Side-chain substitutions in a nanobody directed at a desulfoferrodoxin domain

The binder covered a surface of strands, neighboring loops and a short helical stretch on a bacterial desulfoferrodoxin ferrous iron-binding domain-containing protein. All structures were modeled, and every binding effect below is a prediction rather than a measurement.

Target sequence: MKRRGFLQTGLVAAGAALALPVRTFGADCADMAGGLYYTVESPGRWAAKAAGHAPNVSVRSGADGAILQVVTGHEMKPFEHYIIKHVVLNDRFRFVSETMFDPTSGKAPVSEFHVGNYRGKLYVLSVCNKHDTWLKEVDLT

Starting nanobody sequence: DVQLVESGGGLVQPGGSLRLSCAASESISSVRFIAWYRQGPGEQRELVAVILKSGSTDYADSVKGRFTISRDNAKNMVYLLMSNLRPEDTAVYYCNRNFGGPWGQGTQVTVSS

Predicted complex (target, then binder):
Amino acid sequence: MKRRGFLQTGLVAAGAALALPVRTFGADCADMAGGLYYTVESPGRWAAKAAGHAPNVSVRSGADGAILQVVTGHEMKPFEHYIIKHVVLNDRFRFVSETMFDPTSGKAPVSEFHVGNYRGKLYVLSVCNKHDTWLKEVDLT
Amino acid sequence: DVQLVESGGGLVQPGGSLRLSCAASESISSVRFIAWYRQGPGEQRELVAVILKSGSTDYADSVKGRFTISRDNAKNMVYLLMSNLRPEDTAVYYCNRNFGGPWGQGTQVTVSS
Repeated sequence: MKRRGFLQTGLVAAGAALALPVRTFGADCADMAGGLYYTVESPGRWAAKAAGHAPNVSVRSGADGAILQVVTGHEMKPFEHYIIKHVVLNDRFRFVSETMFDPTSGKAPVSEFHVGNYRGKLYVLSVCNKHDTWLKEVDLT
Repeated sequence: DVQLVESGGGLVQPGGSLRLSCAASESISSVRFIAWYRQGPGEQRELVAVILKSGSTDYADSVKGRFTISRDNAKNMVYLLMSNLRPEDTAVYYCNRNFGGPWGQGTQVTVSS
């Protein structure tokens, strides 16, 4: 069947209406939440999973700048169902740092990231082996 | 809403031990995680220790090997056993289940000769 996941209405007129704001879909690239990655606000097909998968982030100041402390309140069943890693991305979605978890260690998926004097947005990812990638935005001002 | 009340703080000498208690108003057996935080004088609140529903734990680097978090679901209690205490462990200690509040009154720990 069938078309699913339907996208936008503007496609039909694209040929004649290029002067129109075609960016409507470009702006909607930020709507990847709920499909490519997931947030509490846009949990997509994982609506019942947000509380156990979205990373919890607290920010504090250390001697050498900002520190993120990250917790995902999720079980760590070795290789069946666990949090693979936490990842920090900058405001352009470029890699900053990651912590890989060993699900056999008996440790909770807790990480700490020293991000120095960074200001602006960071994106913290929590990646589950079954339930995809979850994102929390943090703004360091 | 599970309410958490901290207790067990006090004055202790360097090298000493103290056990903090976190009493819950309801069953904690289904709570995904409970964590201890602390806030020293003029400092921001920092994560100290975490325990998951499964019993898995982790600790801030500054307290590894000295602090132990545990839970007793039958008593609806979470504990923080602090050993080999140092002056820099002086802080108000808080327990919380939801990362970021609301916060209780906390319990003061003072490590001083």

Residues are numbered sequentially along each chain, without an antibody numbering scheme. At the start, the binder's CDR1 lay against target Ala51, Gly52, Asn56, Val71 and Gly73, its CDR2 along target Gly106 to Val110, and its CDR3 over the target strand at Asn56 to Ser58. Its framework reached target Arg60, Ser61 and Gln69. Each step was made on the best design so far and compared with it.

Step 1. Binder phenylalanine 33, in CDR1, was changed to glutamine. The ring had rested against target Asn56 and Val71. Engineered into the starting design, the substitution was predicted to loosen binding greatly, and it was dropped. No reliable bound arrangement emerged. A flexible, polar amide was probably a poor replacement for a broad nonpolar ring beside the valine.

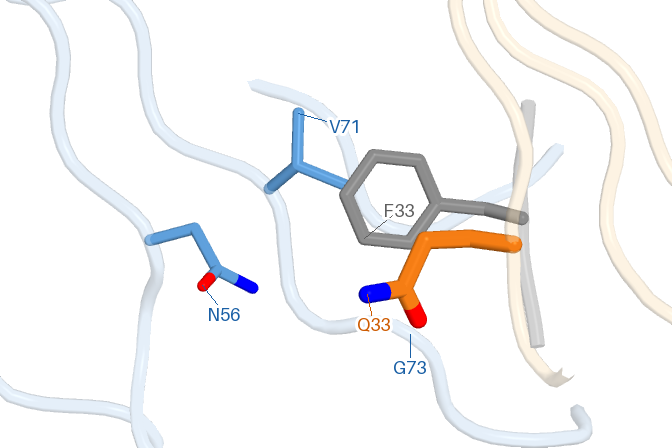
Phenylalanine 33 to glutamine near target Asn56, Val71 and Gly73, with the old side chain gray, the new one orange and target residues blue. The close-ups each come from a single predicted structure, whose polar contacts are dashed; the text follows the consensus of the predictions, so the two can differ.

Step 2. Binder aspartate 58, a CDR2 residue touching target Val110, was changed to leucine. Benchmarked against the starting design, the variant ranked far lower for predicted binding and was set aside. It could not be placed on the target with confidence. Although leucine might seem a natural partner for valine, it cannot hydrogen bond through its side chain, which may have mattered so near the target's loop backbone.

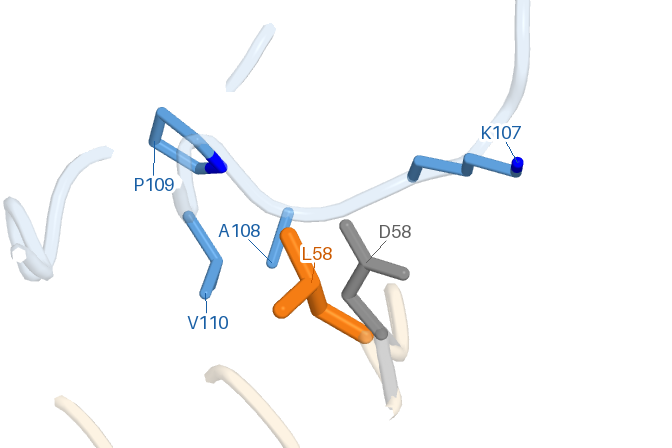
Aspartate 58 to leucine, laid onto the earlier design's pose, with target Lys107, Ala108, Pro109 and Val110.

Step 3. Binder phenylalanine 33, the CDR1 contact for target Asn56 and Val71, was changed to histidine. Taken alone, the variant was expected to bind far less tightly than the starting design, so phenylalanine stayed. The modeled complex was again uncertain. Histidine retained a ring, but a smaller and more polar one, suggesting that the site needed nonpolar surface as well as flatness.

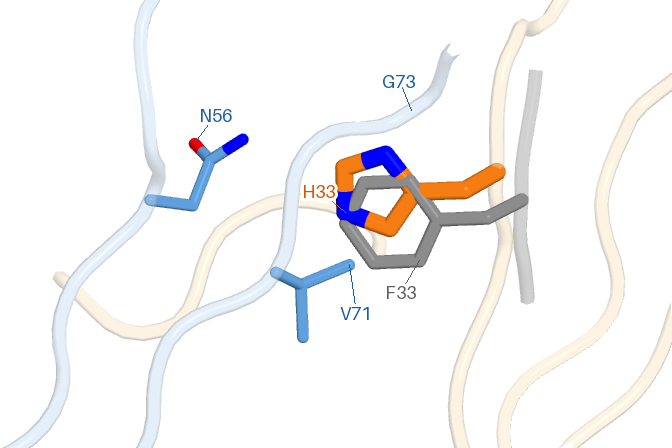
Phenylalanine 33 to histidine, with target Asn56, Val71 and Gly73.

Step 4. Binder leucine 52, which lay in CDR2 against target Ala108, was changed to histidine. For predicted binding, this was very harmful, and it was not kept. The model settled on no dependable orientation. A rigid, polar ring probably fitted the alanine's methyl group less well than leucine had.

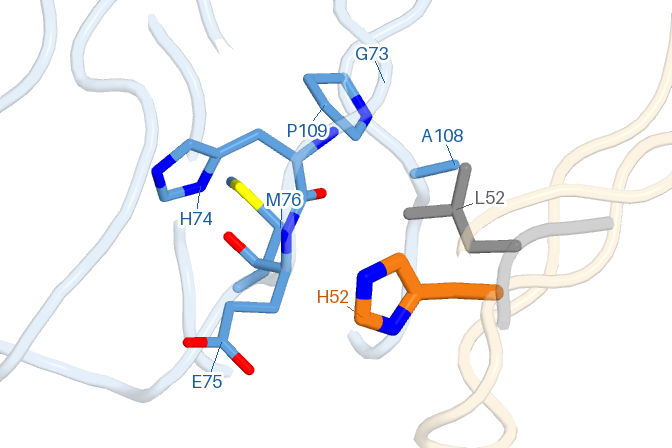
Leucine 52 to histidine, with target Gly73 to Met76, Ala108 and Pro109.

Step 5. Binder serine 56, in CDR2, was changed to lysine. The serine had hydrogen bonded to the backbone of target Gly106 and touched Ala108. The prediction was that this was likely a major setback, and serine was retained. No convincing complex formed. Lysine may have been too long for that close approach, and its charge may have been unwelcome near target Lys107.

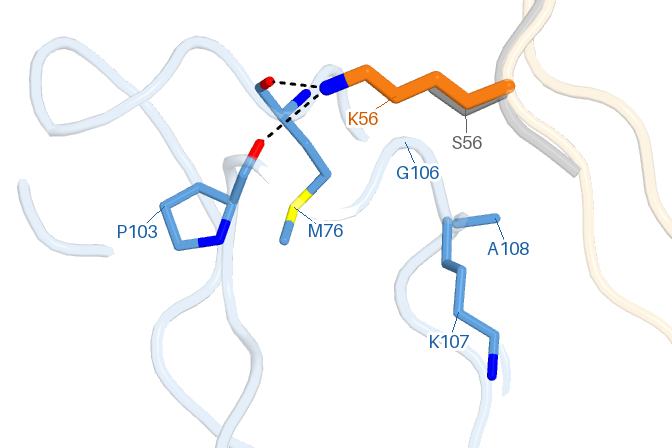
Serine 56 to lysine, with target Met76, Pro103, Gly106, Lys107 and Ala108.

Step 6. Binder aspartate 58, the CDR2 neighbor of target Val110, was changed to asparagine. Engineered into the starting design, the substitution was predicted to tighten binding greatly, and the variant became the best design so far. Asn58 kept the Val110 contact and added a hydrogen bond to the backbone of target Ala108. Asparagine is about the size of aspartate but is neutral and can donate to a backbone carbonyl. That would explain its advantage over both aspartate and leucine.

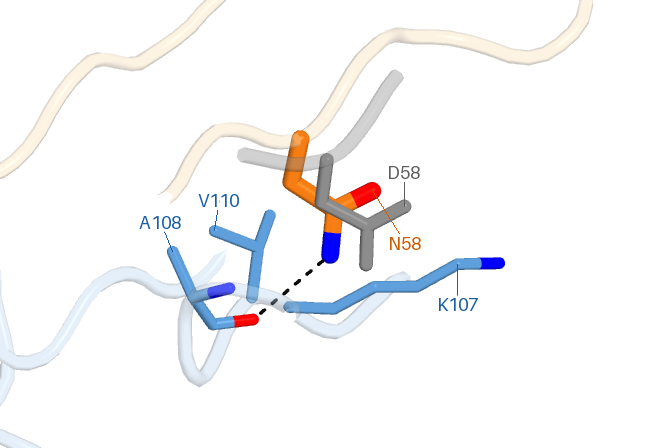
Aspartate 58 to asparagine, with target Lys107, Ala108 and Val110.

Step 7. Binder phenylalanine 99, in CDR3, was changed to tryptophan. In the Asn58 design it had rested on target Asn56. Benchmarked against that design, the variant ranked about equally for predicted binding and was not adopted. The larger ring met target Val57 and Ser58 instead, apparently trading one patch of the strand for another without net gain.

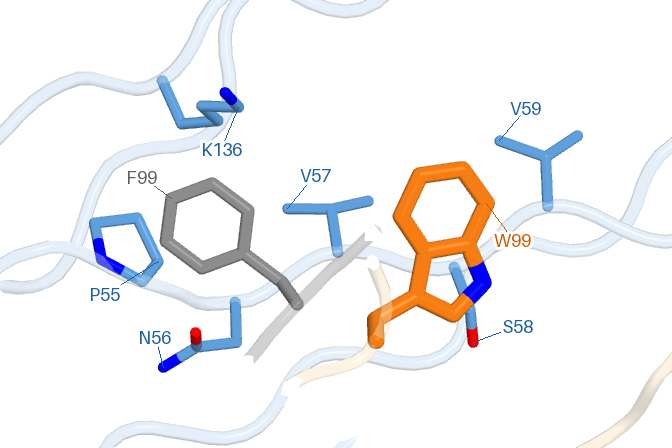
Phenylalanine 99 to tryptophan, with target Pro55 to Val59 and Lys136.

Step 8. Binder arginine 32, in CDR1, was changed to tyrosine. The arginine had covered target Ala51, Gly52 and Gly73. Taken alone, the variant was expected to bind more tightly than the best design so far, and it was carried forward. Tyr32 covered the same residues, while binder Phe99 gained contact with target Ala50 and Ala51. The benefit may have come from this adjustment in CDR3, since the partners of position 32 itself had not changed.

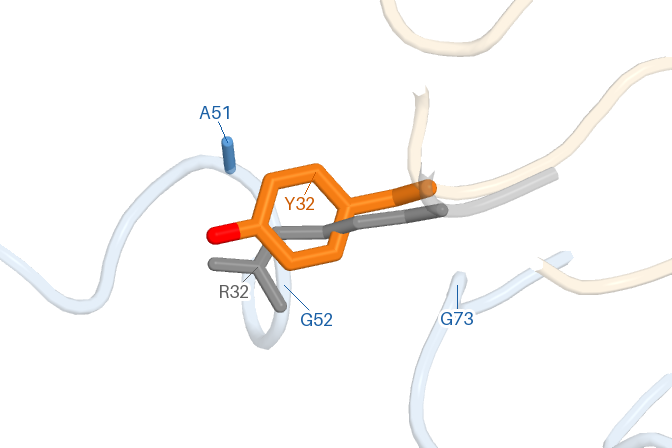
Arginine 32 to tyrosine, with target Ala51, Gly52 and Gly73.

Step 9. Binder leucine 52, by then touching both target Gly73 and Ala108, was changed to isoleucine. For computed binding, the substitution was very harmful, and leucine stayed. Ile52 reached Ala108 but not Gly73. Binder Ser54 met target Glu75, and binder Phe99 moved from target Val40, Ala50 and Ala51 toward Val57 and Ser58. Isoleucine branches closer to the backbone than leucine, and that difference in shape may have altered how the whole binder sat.

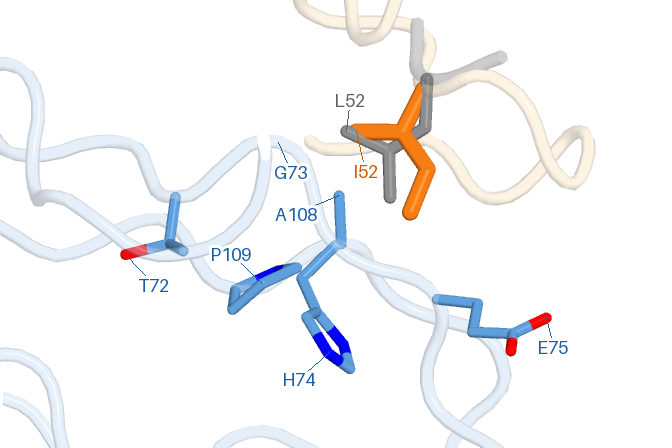
Leucine 52 to isoleucine, with target Thr72 to Glu75, Ala108 and Pro109.

Step 10. Binder leucine 52, between target Gly73 and Ala108, was changed to arginine. By prediction this was likely a severe setback, and it was discarded. The binding geometry could not be established. A long, charged side chain was probably hard to accommodate between two small, uncharged residues.

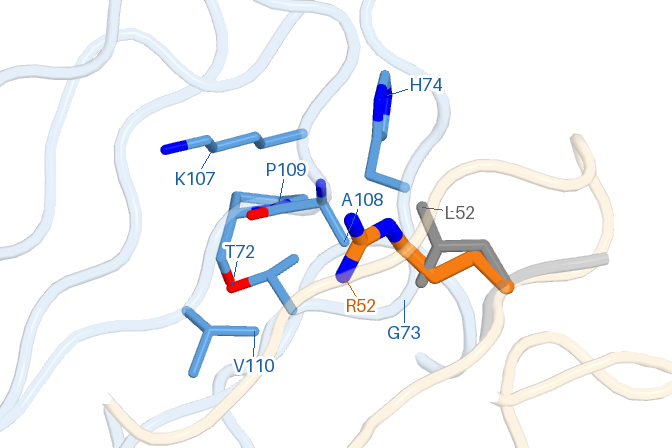
Leucine 52 to arginine, laid onto the earlier design's pose, with target Thr72 to His74 and Lys107 to Val110.

Step 11. Binder leucine 52 was changed to isoleucine, and glycine 100, in CDR3, to aspartate. The leucine had touched target Gly73 and Ala108, whereas the glycine had no consistent partner. Engineered into the best design so far, the pair was predicted to loosen binding greatly, and neither was kept. Ile52 retained both contacts this time, and Asp100 found no lasting one. Binder Phe99 left target Val40 and Ala50 for Val57 and Val71, and binder Glu46 lost its packing against target Arg60. Both isoleucine variants thus displaced Phe99, which made altered seating a likelier cause than loss of the Gly73 contact.

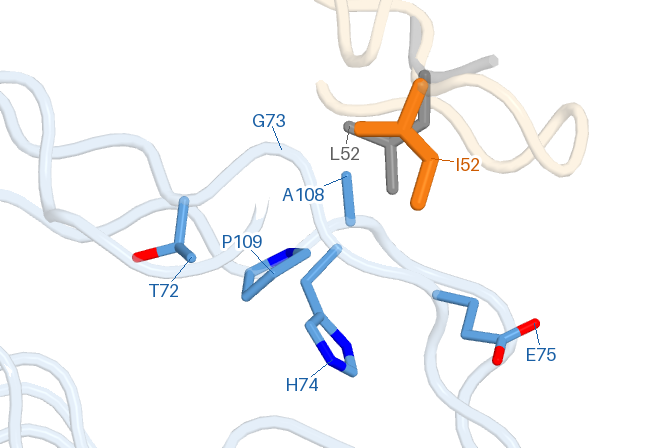
Leucine 52 to isoleucine, with target Thr72 to Glu75, Ala108 and Pro109.

Step 12. Binder leucine 52 was changed to phenylalanine, and phenylalanine 99 to valine. Leu52 had bridged target Gly73 and Ala108. Phe99 had lain against target Val40, Ala50, Ala51, Ala54 and Asn56, its backbone hydrogen bonding to Asn56. Benchmarked against the best design so far, the variant ranked far lower for predicted binding and was dropped. It yielded no trustworthy complex. Crowding at position 52 was plausible, but the two effects could not be separated.

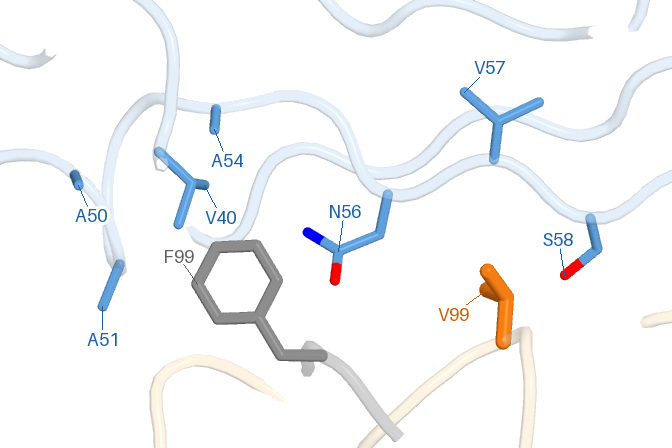
Phenylalanine 99 to valine, laid onto the earlier design's pose, with target Val40, Ala50, Ala51, Ala54 and Asn56 to Ser58.

Step 13. Binder phenylalanine 99 was changed to asparagine, and glycine 100 to aspartate. The ring had occupied the patch around target Val40, Ala50, Ala51, Ala54 and Asn56, while the glycine had made no persistent contact. With both changes, the variant was expected to bind far less tightly than the best design so far, and it was set aside. Asn99 hydrogen bonded to the backbone of target Asn56 and Val57 and touched Asn56 and Ser58, and Asp100 only grazed Val57. The new bonds may not have repaid the cost of burying polar groups, or the loop may have needed glycine's flexibility.

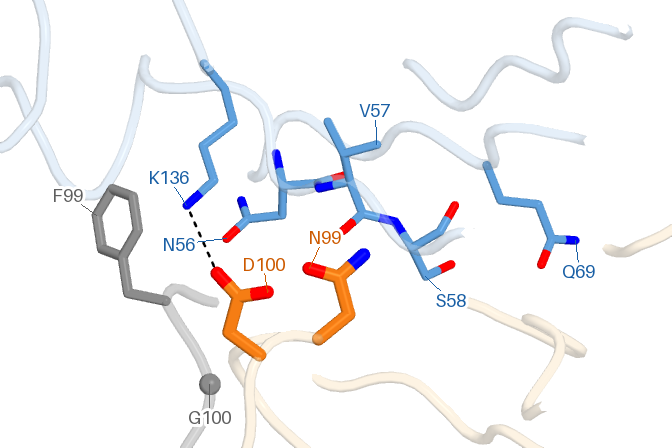
Phenylalanine 99 to asparagine and glycine 100 to aspartate, with the old binder laid onto the new pose, near target Asn56 to Ser58, Gln69 and Lys136.

Step 14. Binder tyrosine 32 was changed to threonine, and phenylalanine 99 to alanine. Tyr32 had covered target Ala51, Gly52 and Gly73, and Phe99 the patch running from target Val40 to the Asn56 strand. For predicted binding, the pair was beneficial, and both substitutions entered the best design so far. Thr32 kept Ala51 and Gly73, and Ala99 lay along target Asn56, Val57 and Ser58. The backbone of binder Arg45, in the framework, gained a hydrogen bond to target Gln69. Smaller side chains may have let the binder settle closer, although neither could be credited individually.

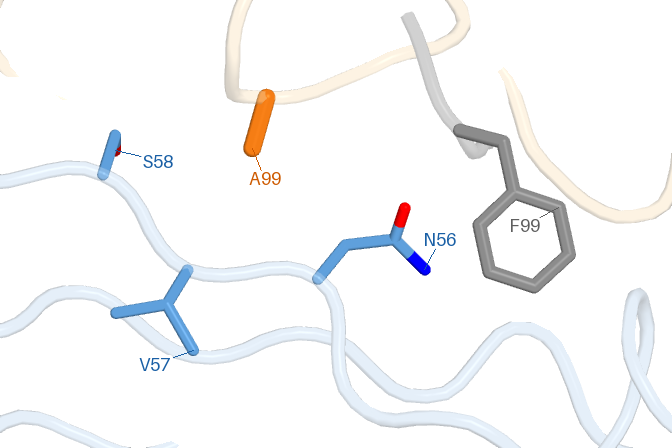
Phenylalanine 99 to alanine, with the old binder laid onto the new pose, near target Asn56, Val57 and Ser58.

Step 15. Binder threonine 32, in contact with target Ala51 and Gly73, was changed to lysine. The modeled result was likely a wash, so threonine remained. Lys32 additionally reached target Gly52, while binder Ala99 lost target Ser58. Position 32 appeared to tolerate quite different side chains, including a charged one.

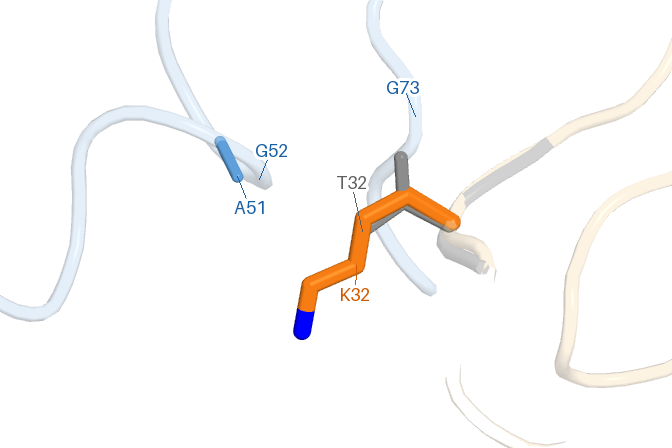
Threonine 32 to lysine, with target Ala51, Gly52 and Gly73.

Step 16. Binder leucine 52 was changed to arginine, and threonine 57, also in CDR2, to histidine. The leucine had touched target Gly73 and Ala108, and the threonine had shared a backbone-to-backbone hydrogen bond with Ala108. Engineered into the best design so far, the pair was predicted to loosen binding greatly and was not retained. No well-defined complex resulted. Arginine alone had done similar damage in step 10, so little could be learned about the histidine.

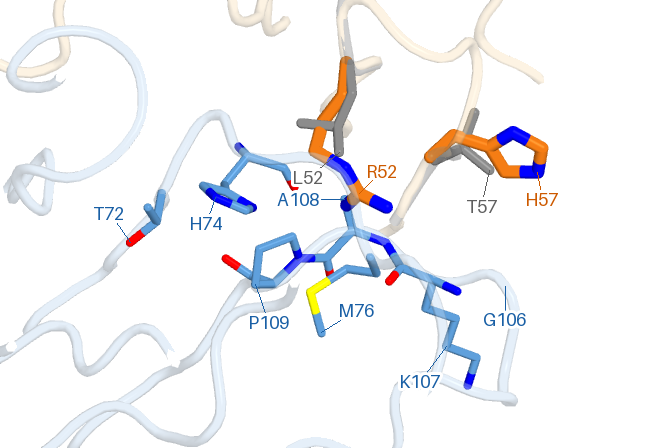
Leucine 52 to arginine and threonine 57 to histidine, laid onto the earlier design's pose, with target Thr72, His74, Met76 and Gly106 to Pro109.

Step 17. Binder asparagine 98, a CDR3 residue that just brushed target Asn56, was changed to tyrosine. Benchmarked against the best design so far, the variant ranked lower for predicted binding, and asparagine stayed. Tyr98 found no regular partner, and the bond from binder Arg45 to target Gln69 disappeared. The added bulk may have shifted the binder while contributing no contact of its own.

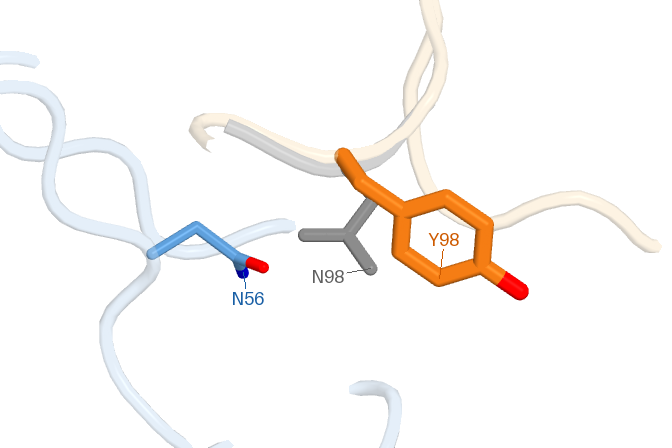
Asparagine 98 to tyrosine, with target Asn56.

Step 18. Binder asparagine 58 was changed to threonine, and alanine 99 to phenylalanine. Asn58 had hydrogen bonded to the backbone of target Ala108 and touched Ala108 and Val110, while Ala99 had lain along target Asn56 to Ser58. Taken together, the substitutions were expected to make binding far weaker than in the best design so far, and they were dropped. Thr58 kept the hydrogen bond and the Val110 contact but no longer nestled against Ala108. Phe99 reached only Asn56, and the bond from binder Arg45 to target Gln69 was lost. Either change could have loosened the fit, and a hydrogen bond from position 58 was evidently no guarantee on its own.

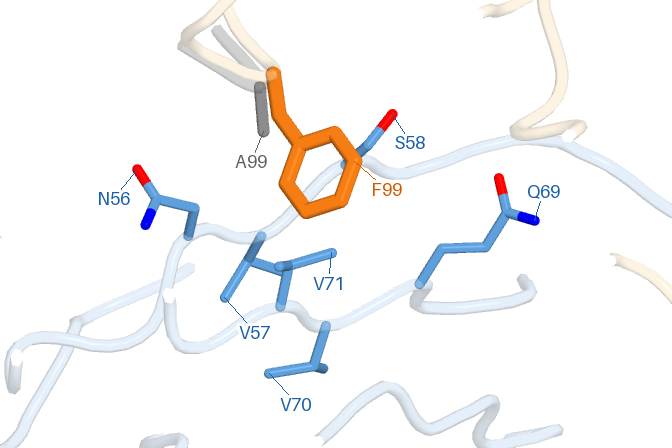
Alanine 99 to phenylalanine, with target Asn56 to Ser58 and Gln69 to Val71.

The best design overall came from step 14. It differed from the start by arginine 32 to threonine, aspartate 58 to asparagine and phenylalanine 99 to alanine. It ranked far higher than the start for predicted binding, and its interface was modeled with confidence.

Final nanobody sequence: DVQLVESGGGLVQPGGSLRLSCAASESISSVTFIAWYRQGPGEQRELVAVILKSGSTNYADSVKGRFTISRDNAKNMVYLLMSNLRPEDTAVYYCNRNAGGPWGQGTQVTVSS

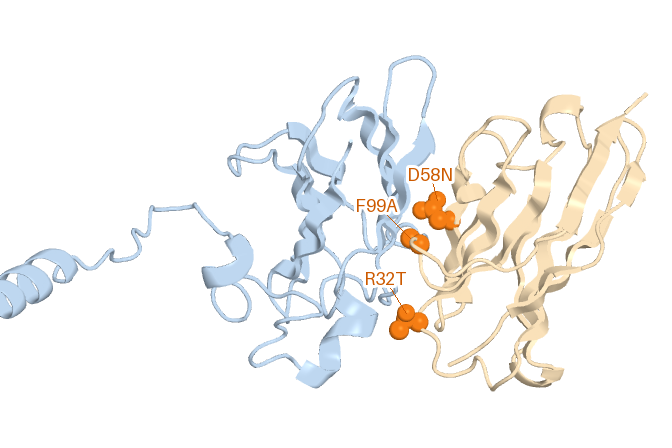
The whole final complex, with the target pale blue, the binder pale orange and the side chains that differ from the start as orange spheres.

Overall, the predictions favored a close fit of CDR2 around target Ala108. At binder position 58 they favored asparagine, a compact, neutral donor able to bond to the Ala108 backbone while touching Val110, with binder Thr57 supplying an adjacent backbone bond. They favored leucine specifically at binder position 52, between target Gly73 and Ala108, and nonpolar phenylalanine at position 33, over target Asn56 and Val71. Position 32 was more permissive. Position 99 accepted an aromatic ring, but the best design paired alanine there with Thr32. The binder's framework completed the interface, with Gln44 and Glu46 against target Arg60, Gln44 bonded to Ser61, and the Arg45 and Leu47 backbones bonded to Gln69, although these positions were never varied.

The predictions argued against polar residues at binder position 33, histidine, arginine or even isoleucine at 52, lysine at 56, aspartate or leucine at 58, and tyrosine at 98. Aspartate at 100 appeared only in poorly ranked pairs and was never tested alone.